# Side-chain preferences of a minibinder against an archaeal dehydrogenase domain

A tryptophan near the end of the target chain was the most distinctive residue of the site, surrounded by several hydrophobic side chains of the binder. The target was an archaeal 3-hydroxyacyl-CoA dehydrogenase NAD binding domain-containing protein, possibly a single domain of it, and the binder was a 93-residue minibinder.

Target sequence: MRLAVIGAGEMGHGIAELAALHGHEVRMRDIKQEFLDRGMERIRWSLGKLVEKNQIRPDQMQEAFDRIHTTLDLAEACRNAWPS

Starting binder sequence: SNLSIKIAVDEDGNVLIGIKDDDSNEIFLFIFTDSPSSSDFEVSLEETDDGYTLRIRDNGQEVTFVFPRDAKIEILSTDEDVKLLALEAIANA

Predicted structure:
């Protein structure tokens, strides 16, 4: 599955993290880089907690994090998730 | 074409657009969330000579999806929980 998440707030970055943990490719878009940076920081912290609790391995954390790609561009976020 | 499209809007104004290719079982999911009550968010679906055009506007940006005429489109304009629909789609894909 490919996912575009528009909005990097609590619900948005939470859905992005879960999808990435399930092995899905994720584009996360917001209107300010600051919001994307905060969302990605929250995801990293949350994944780190799962590693500390032995719920995932460190390589699974890195793989999940690498599946999440950020952009400020709505069309870029949606175009990569919808071919042609 | 074997496309199945679901569009859901919840009480908080979150939007889910799910597109499934029924031949390949590939799924494309679009979640619009965490928007304050933004005056610049619009979703419209128009029937055209080429099929259906879905237009999404968000904070001065726009994206357009064009679907063939034989696409199966379901609009869920009730109190659907977009978060739960998203979680189900993620878990089942």
């Amino acid at each position: 599955m490919r996912l575009a998440v528009i909005g990097a707030g609590e619900m948005g970055h939470g859905i992005a993290e879960l999808a990435a943990l399930h092995g899905h490719e994720v584009r996360m878009r917001d209107i300010k880089q600051e919001f994307l940076d905060r969302g990605m920081e929250r995801i990293r912290w949350s994944l780190g907690k799962l590693v500390e609790k032995n719920q995932i391995r460190p390589d699974q954390m890195q793989e999940a994090f690498d599946r999440i790609h950020t952009t400020l561009d709505l069309a870029e976020a949606c175009r990569n998730a919808w071919p042609s | 074409s074997n496309l199945s499209i679901k569009i859901a809007v919840d009480e908080d104004g979150n939007v889910l657009i799910g597109i499934k290719d029924d031949d390949s079982n590939e799924i494309f999911l679009f979640i619009f969330t965490d928007s304050p009550s933004s005056s610049d968010f619009e979703v419209s679906l128009e029937e055209t000579d080429d099929g259906y055009t879905l237009r999404i506007r968000d904070n001065g940006q726009e994206v357009t999806f064009v679907f063939p005429r034989d696409a199966k489109i379901e609009i869920l304009s009730t109190d659907e929980d977009v978060k739960l629909l998203a979680l189900e789609a993620i878990a089942n894909a």

All structures and changes in binding described here were computed, not measured.

Initially, the binder's third strand paired with the target backbone at R2, A4 and I6. Its sixth strand lay against target L74, A75, C78 and W82, while its helix reached target M11, L18, A19 and H22. Each set of mutations was made in the best design so far and judged against it.

## 1. E26I and F67W

The predicted effect of E26I and F67W on binding was strongly detrimental. In the third strand, isoleucine exchanged a salt bridge with target R2 for packing against target M1. Binder W67, although larger than phenylalanine, failed to hold the contact with target W82, which binder L3 also lost.

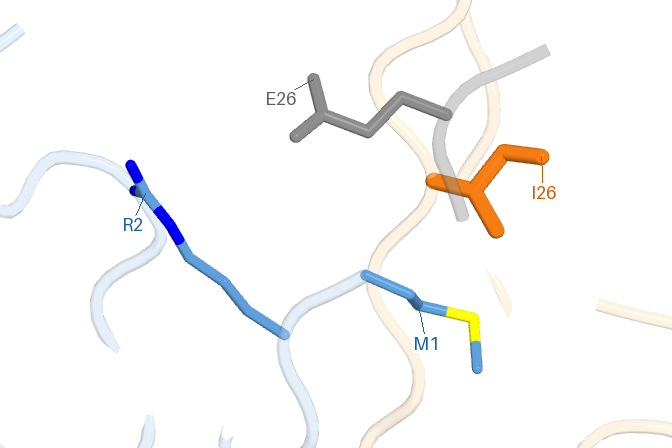
E26I beside target M1 and R2, with the old side chain in gray, the new one in orange and target residues in blue. In every panel, a dashed line is a polar contact in that particular model; the text counts only contacts that most of the models share.

## 2. F30Y and F32E

The binder was changed by F30Y and F32E, and modelled binding was impaired. These third-strand phenylalanines had covered target A4, I6, C78 and A81. The pose shifted, bringing Y30 against target I15 and letting E32 hydrogen-bond to the backbone of target G9 and G12. The added polar groups may have suited the original nonpolar patch poorly.

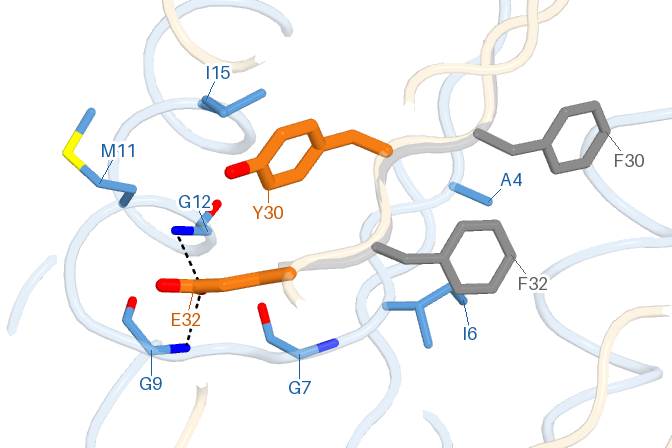
F30Y and F32E among target residues including A4, I6, G9, G12 and I15.

## 3. L3I and I90L

With L3I and I90L, predicted affinity fell far below that of the starting design. Binder I3, in the first strand, only grazed target W82, against which leucine had packed. In the helix, L90 lost the packing on target H22 and the backbone hydrogen bond to target H24. Both mutations exchanged isomers, suggesting that shape mattered.

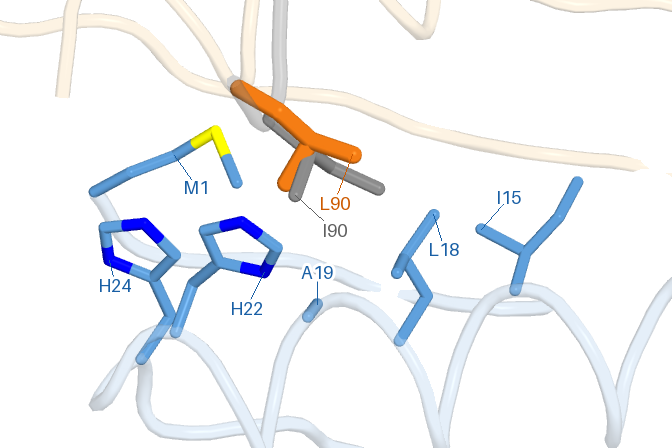
I90L with target M1, I15, L18, A19, H22 and H24.

## 4. I27W, T33H and F65M

The computed effect of I27W, T33H and F65M on binding was detrimental. In the third strand, position 27 lost its backbone hydrogen bond to target R2, and position 33 its packing on target M11. In the sixth, methionine retained the contact with target W82 but not with C78.

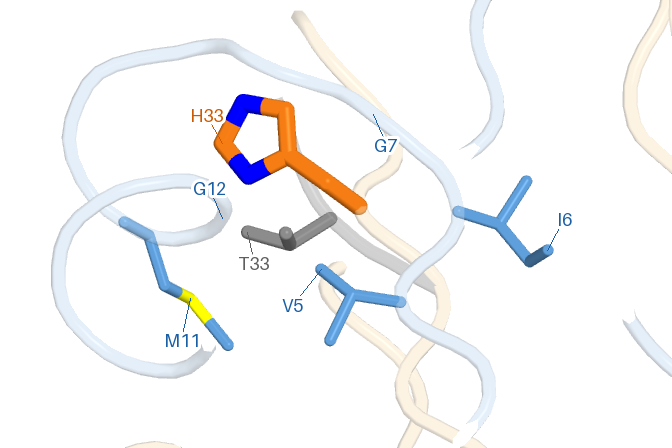
T33H near target V5, I6, G7, M11 and G12.

## 5. F28H, E62K and A89K

Introducing F28H, E62K and A89K weakened predicted binding. Binder H28 kept the phenylalanine's partners, reached target P83 and hydrogen-bonded to the backbone of target A81, while both lysines remained peripheral. The salt bridge between binder E26 and target R2 disappeared, but the contacts offered no clear explanation.

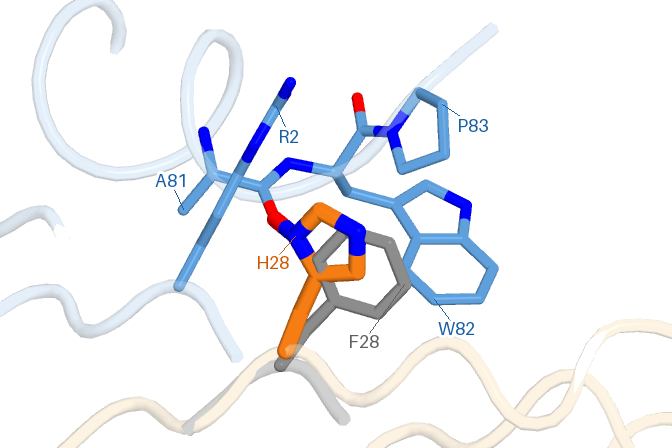
F28H beside target R2, A81, W82 and P83.

## 6. I19V, A91M and A93M

The design carrying I19V, A91M and A93M had lower expected affinity. Valine in the second strand touched target P83 as well as W82, and the methionines near the binder's end found no new partners. Any cost may have been indirect, since binder L3 left target W82 and binder D34 lost contacts with target G9 and G12.

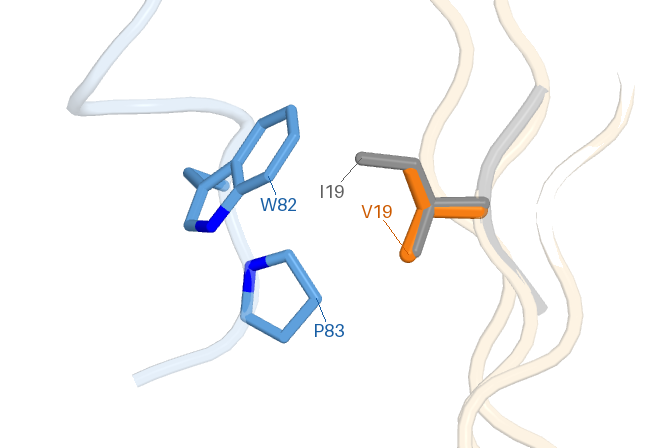
I19V next to target W82 and P83.

## 7. F30N and I31K

F30N and I31K were highly detrimental to predicted binding, and the binder could not be placed reliably on the target. Previously, binder F30 had rested on target A4, C78 and A81, and binder I31 had paired with the target strand. An amide and a charge were probably hard to accommodate together in such nonpolar surroundings.

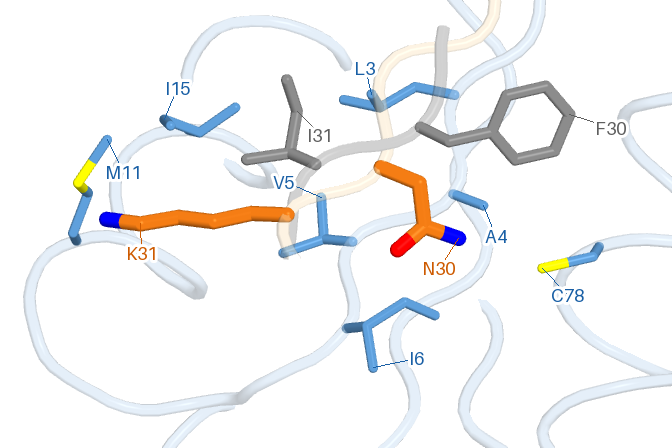
F30N and I31K laid onto the earlier design's pose, near target A4, I6, I15 and C78.

## 8. F32H, D58L and F65R

The binder received F32H, D58L and F65R, and modelled binding was severely impaired. Histidine largely withdrew from target I6. In the fifth strand, L58 met that residue instead, at the expense of a salt bridge with target R29. Binder R65 stayed against target W82 but lost C78, and binder F30 lost target A4 and A81.

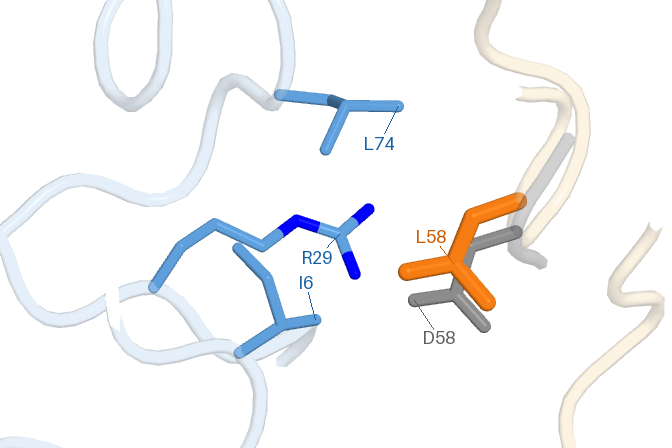
D58L with target I6, R29 and L74.

## 9. F30M and I31V

With F30M and I31V, predicted affinity increased relative to the start. Methionine kept the packing on target A4 and C78, though not A81, and valine preserved the backbone hydrogen bonds to target A4 and I6. The contacts alone did not explain the gain, but flexible methionine may have fitted more easily, and valine generally favors strands. This became the best design so far.

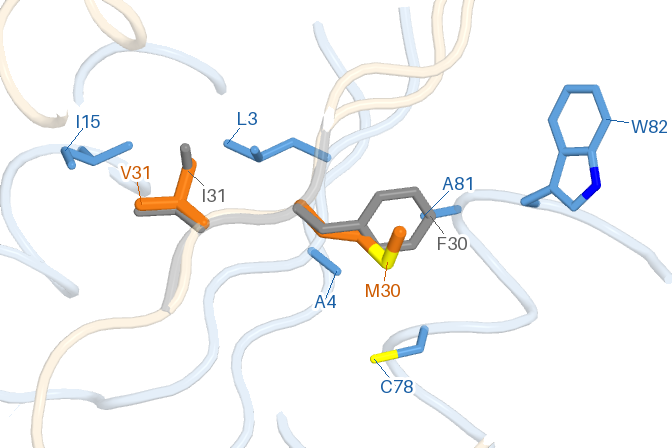
F30M and I31V among target L3, A4, I15, C78, A81 and W82.

## 10. R57T, I90F and A93M

The effect of R57T, I90F and A93M on computed binding was unfavorable compared with design 9. Position 57 remained marginal, and binder M93 added a contact with target H24. Binder F90 kept target M1 and A19 but lost L18, H22 and the hydrogen bond to H24, suggesting that a rigid ring fitted less well than isoleucine.

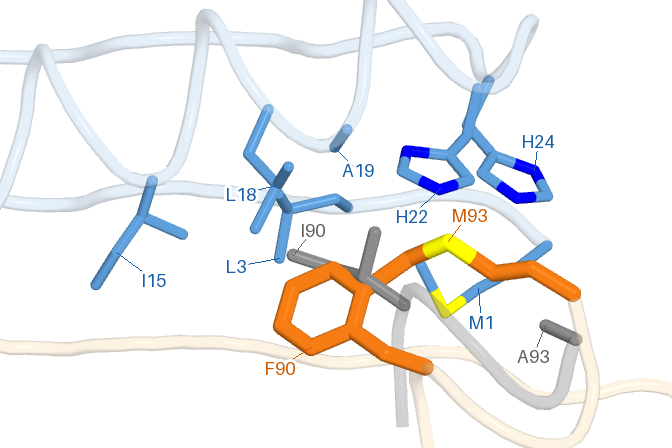
I90F and A93M near target M1, L18, A19, H22 and H24.

## 11. F32V, Q61H and I90W

Changing the binder by F32V, Q61H and I90W greatly weakened predicted binding. The smaller V32 retained target I6 but lost C78, which phenylalanine reached in design 9. In the sixth strand, H61 lacked glutamine's hydrogen bonds to the backbone of target L72 and L74. Binder W90 packed broadly, yet lost target L18 and the hydrogen bond to H24.

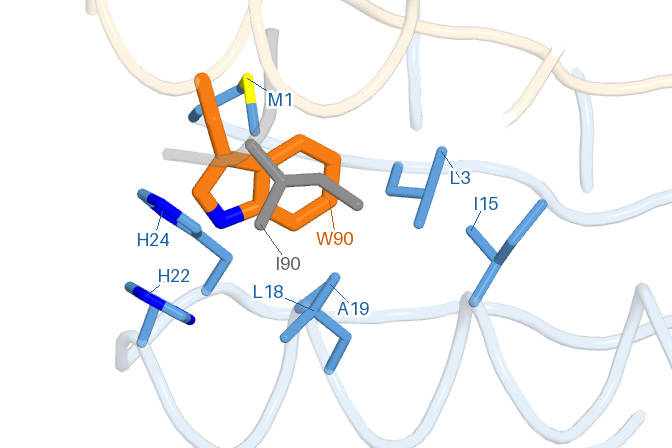
I90W among target M1, L3, I15, L18, A19, H22 and H24.

## 12. F28E, F32L and A91K

With F28E, F32L and A91K, expected affinity roughly matched the best design so far, which was retained. Glutamate preserved the packing at position 28 and added a salt bridge with target R2. Leucine kept target I6 but not C78, and lysine settled against target H22. Gains and losses may have cancelled.

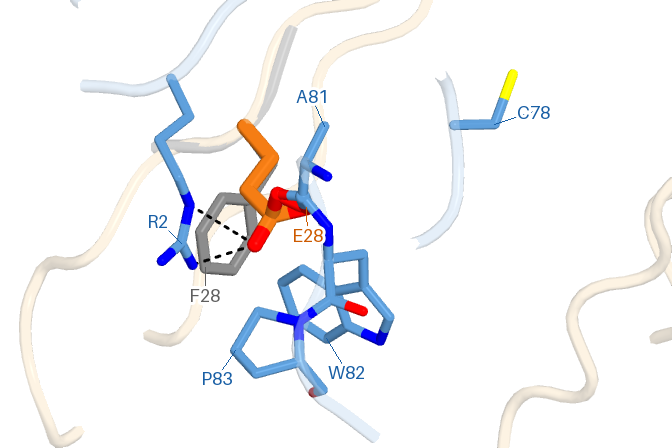
F28E beside target R2, C78, A81, W82 and P83.

## 13. F28Y and I90Y

F28Y and I90Y together had an adverse effect on modelled binding. Binder Y28 kept the same partners, whereas Y90 gave up all of isoleucine's for target I15. Binder K83 and L87 also lost target M11 and L18, respectively, pointing to disturbed helix packing as the likelier cause.

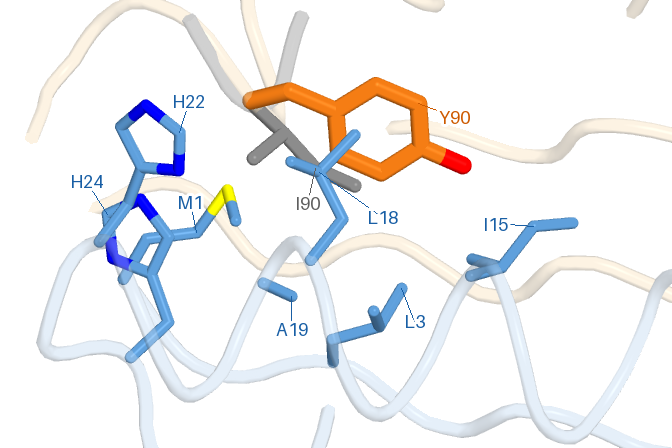
I90Y with target residues including M1, I15, L18 and H22.

## 14. E26L, F32I and E62A

The binder was changed by E26L, F32I and E62A, with essentially no net effect on predicted binding, and design 9 was kept. Binder I32 held target I6 but not C78, and position 62 stayed peripheral. Leucine traded the salt bridge with target R2 for contact with target M1, so that bridge appeared dispensable here.

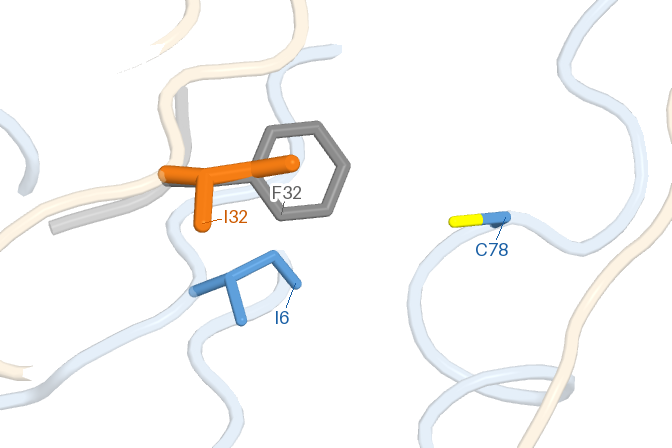
F32I next to target I6 and C78.

## 15. F28Y and D34N

With F28Y and D34N, computed affinity rose above that of design 9, and both mutations were carried forward. Tyrosine extended its packing from target R2, A81 and W82 to P83. Binder I19, M30 and F65 gained target P83, W82 and R79, respectively, although the E26 salt bridge was lost. Loop position 34 had no persistent contact immediately before or after mutation. Closer packing around target W82 was a plausible cause, but neither mutation was tested alone.

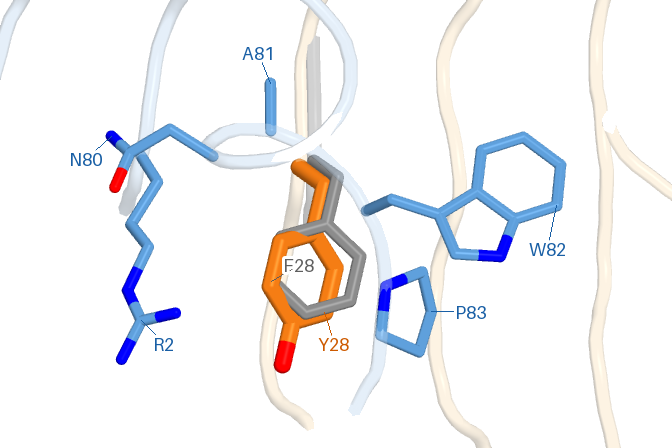
F28Y beside target R2, N80, A81, W82 and P83.

## 16. I19L, Y28F and Q61N

The predicted effect of I19L, Y28F and Q61N on binding was strongly detrimental relative to design 15. Binder positions 19 and 28 both lost target P83, and binder M30 lost target W82. Asparagine, one methylene shorter than glutamine, hydrogen-bonded to target R29 instead of the backbone of target L72 and L74.

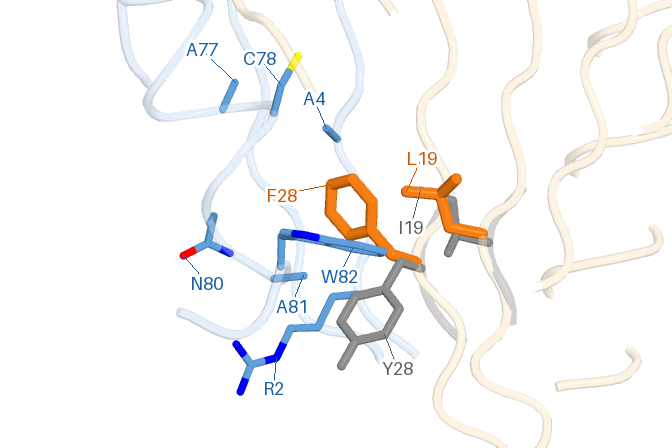
Y28F and I19L near target R2, A4, C78, A81 and W82.

## 17. R57N and F65K

Introducing R57N and F65K impaired modelled binding. Binder R57 had only brushed target L74, and asparagine made no lasting contact. Lysine stayed on target W82 and hydrogen-bonded to the backbone of target P83, but lost C78 and R79. The new polar contact apparently could not replace the ring's packing on the target helix.

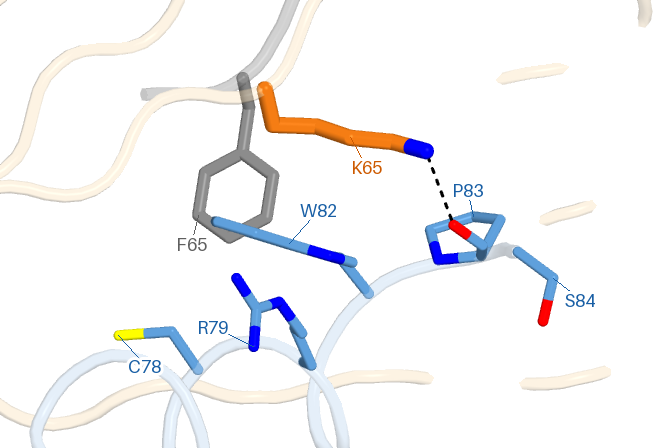
F65K with target C78, R79, W82, P83 and S84.

## 18. I27Q, S35E and A91M

With I27Q, S35E and A91M, predicted affinity increased over design 15, and the mutations were kept. Glutamine still lay against target M1, without the backbone hydrogen bond to R2, and loop residue E35 just reached target G9 and E10. Binder M91 packed against target H22, which alanine had scarcely touched, while binder I90 exchanged target M1 for packing on L3 and H24. Better helix packing may have contributed, although A91M had also been part of the unfavorable design 6.

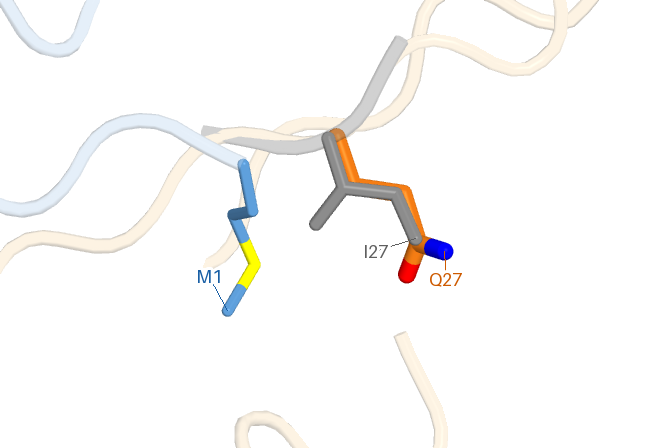
I27Q next to target M1.

## The resulting design and the preferences of the site

Design 18 was the best overall, with predicted binding far better than at the start. It carried I27Q, F28Y, F30M, I31V, D34N, S35E and A91M.

Final binder sequence: SNLSIKIAVDEDGNVLIGIKDDDSNEQYLMVFTNEPSSSDFEVSLEETDDGYTLRIRDNGQEVTFVFPRDAKIEILSTDEDVKLLALEAIMNA

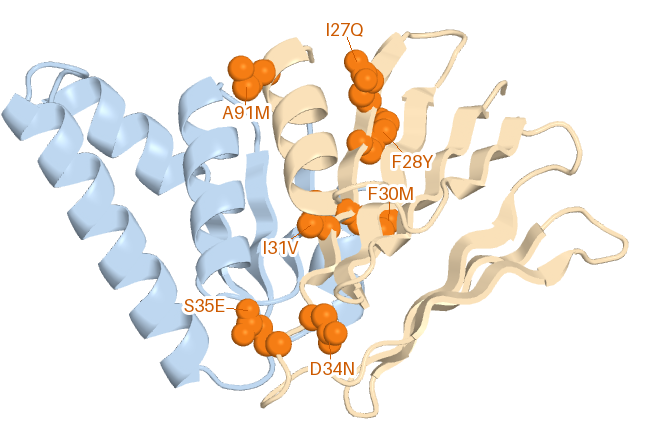
The final complex, with the target in pale blue, the binder in pale orange and side chains that differ from the start as orange spheres.

Because mutations always came in groups, preferences at single positions remained inferences. The predictions favored a binder strand paired through positions 29, 31 and 33 with target R2, A4 and I6, with nonpolar side chains at its center. Methionine at 30 with valine at 31 served best, while position 32 accepted phenylalanine, leucine or isoleucine. Around target W82, they favored a cluster of binder I19, Y28, M30, F65 and F67. They also favored glutamine at 61 to reach the backbone of target L72 and L74, and isoleucine at 90 against target L18, A19 and H22. The salt bridge from binder D58 to target R29 persisted, whereas that from binder E26 to target R2 was expendable.

The predictions disfavored designs that placed polar or charged residues at binder positions 30 to 32, replaced F65 with a flexible chain, altered Q61, or exchanged I90 for leucine or an aromatic ring. New polar residues were better accommodated at the margins of the interface, at binder positions 27, 34 and 35.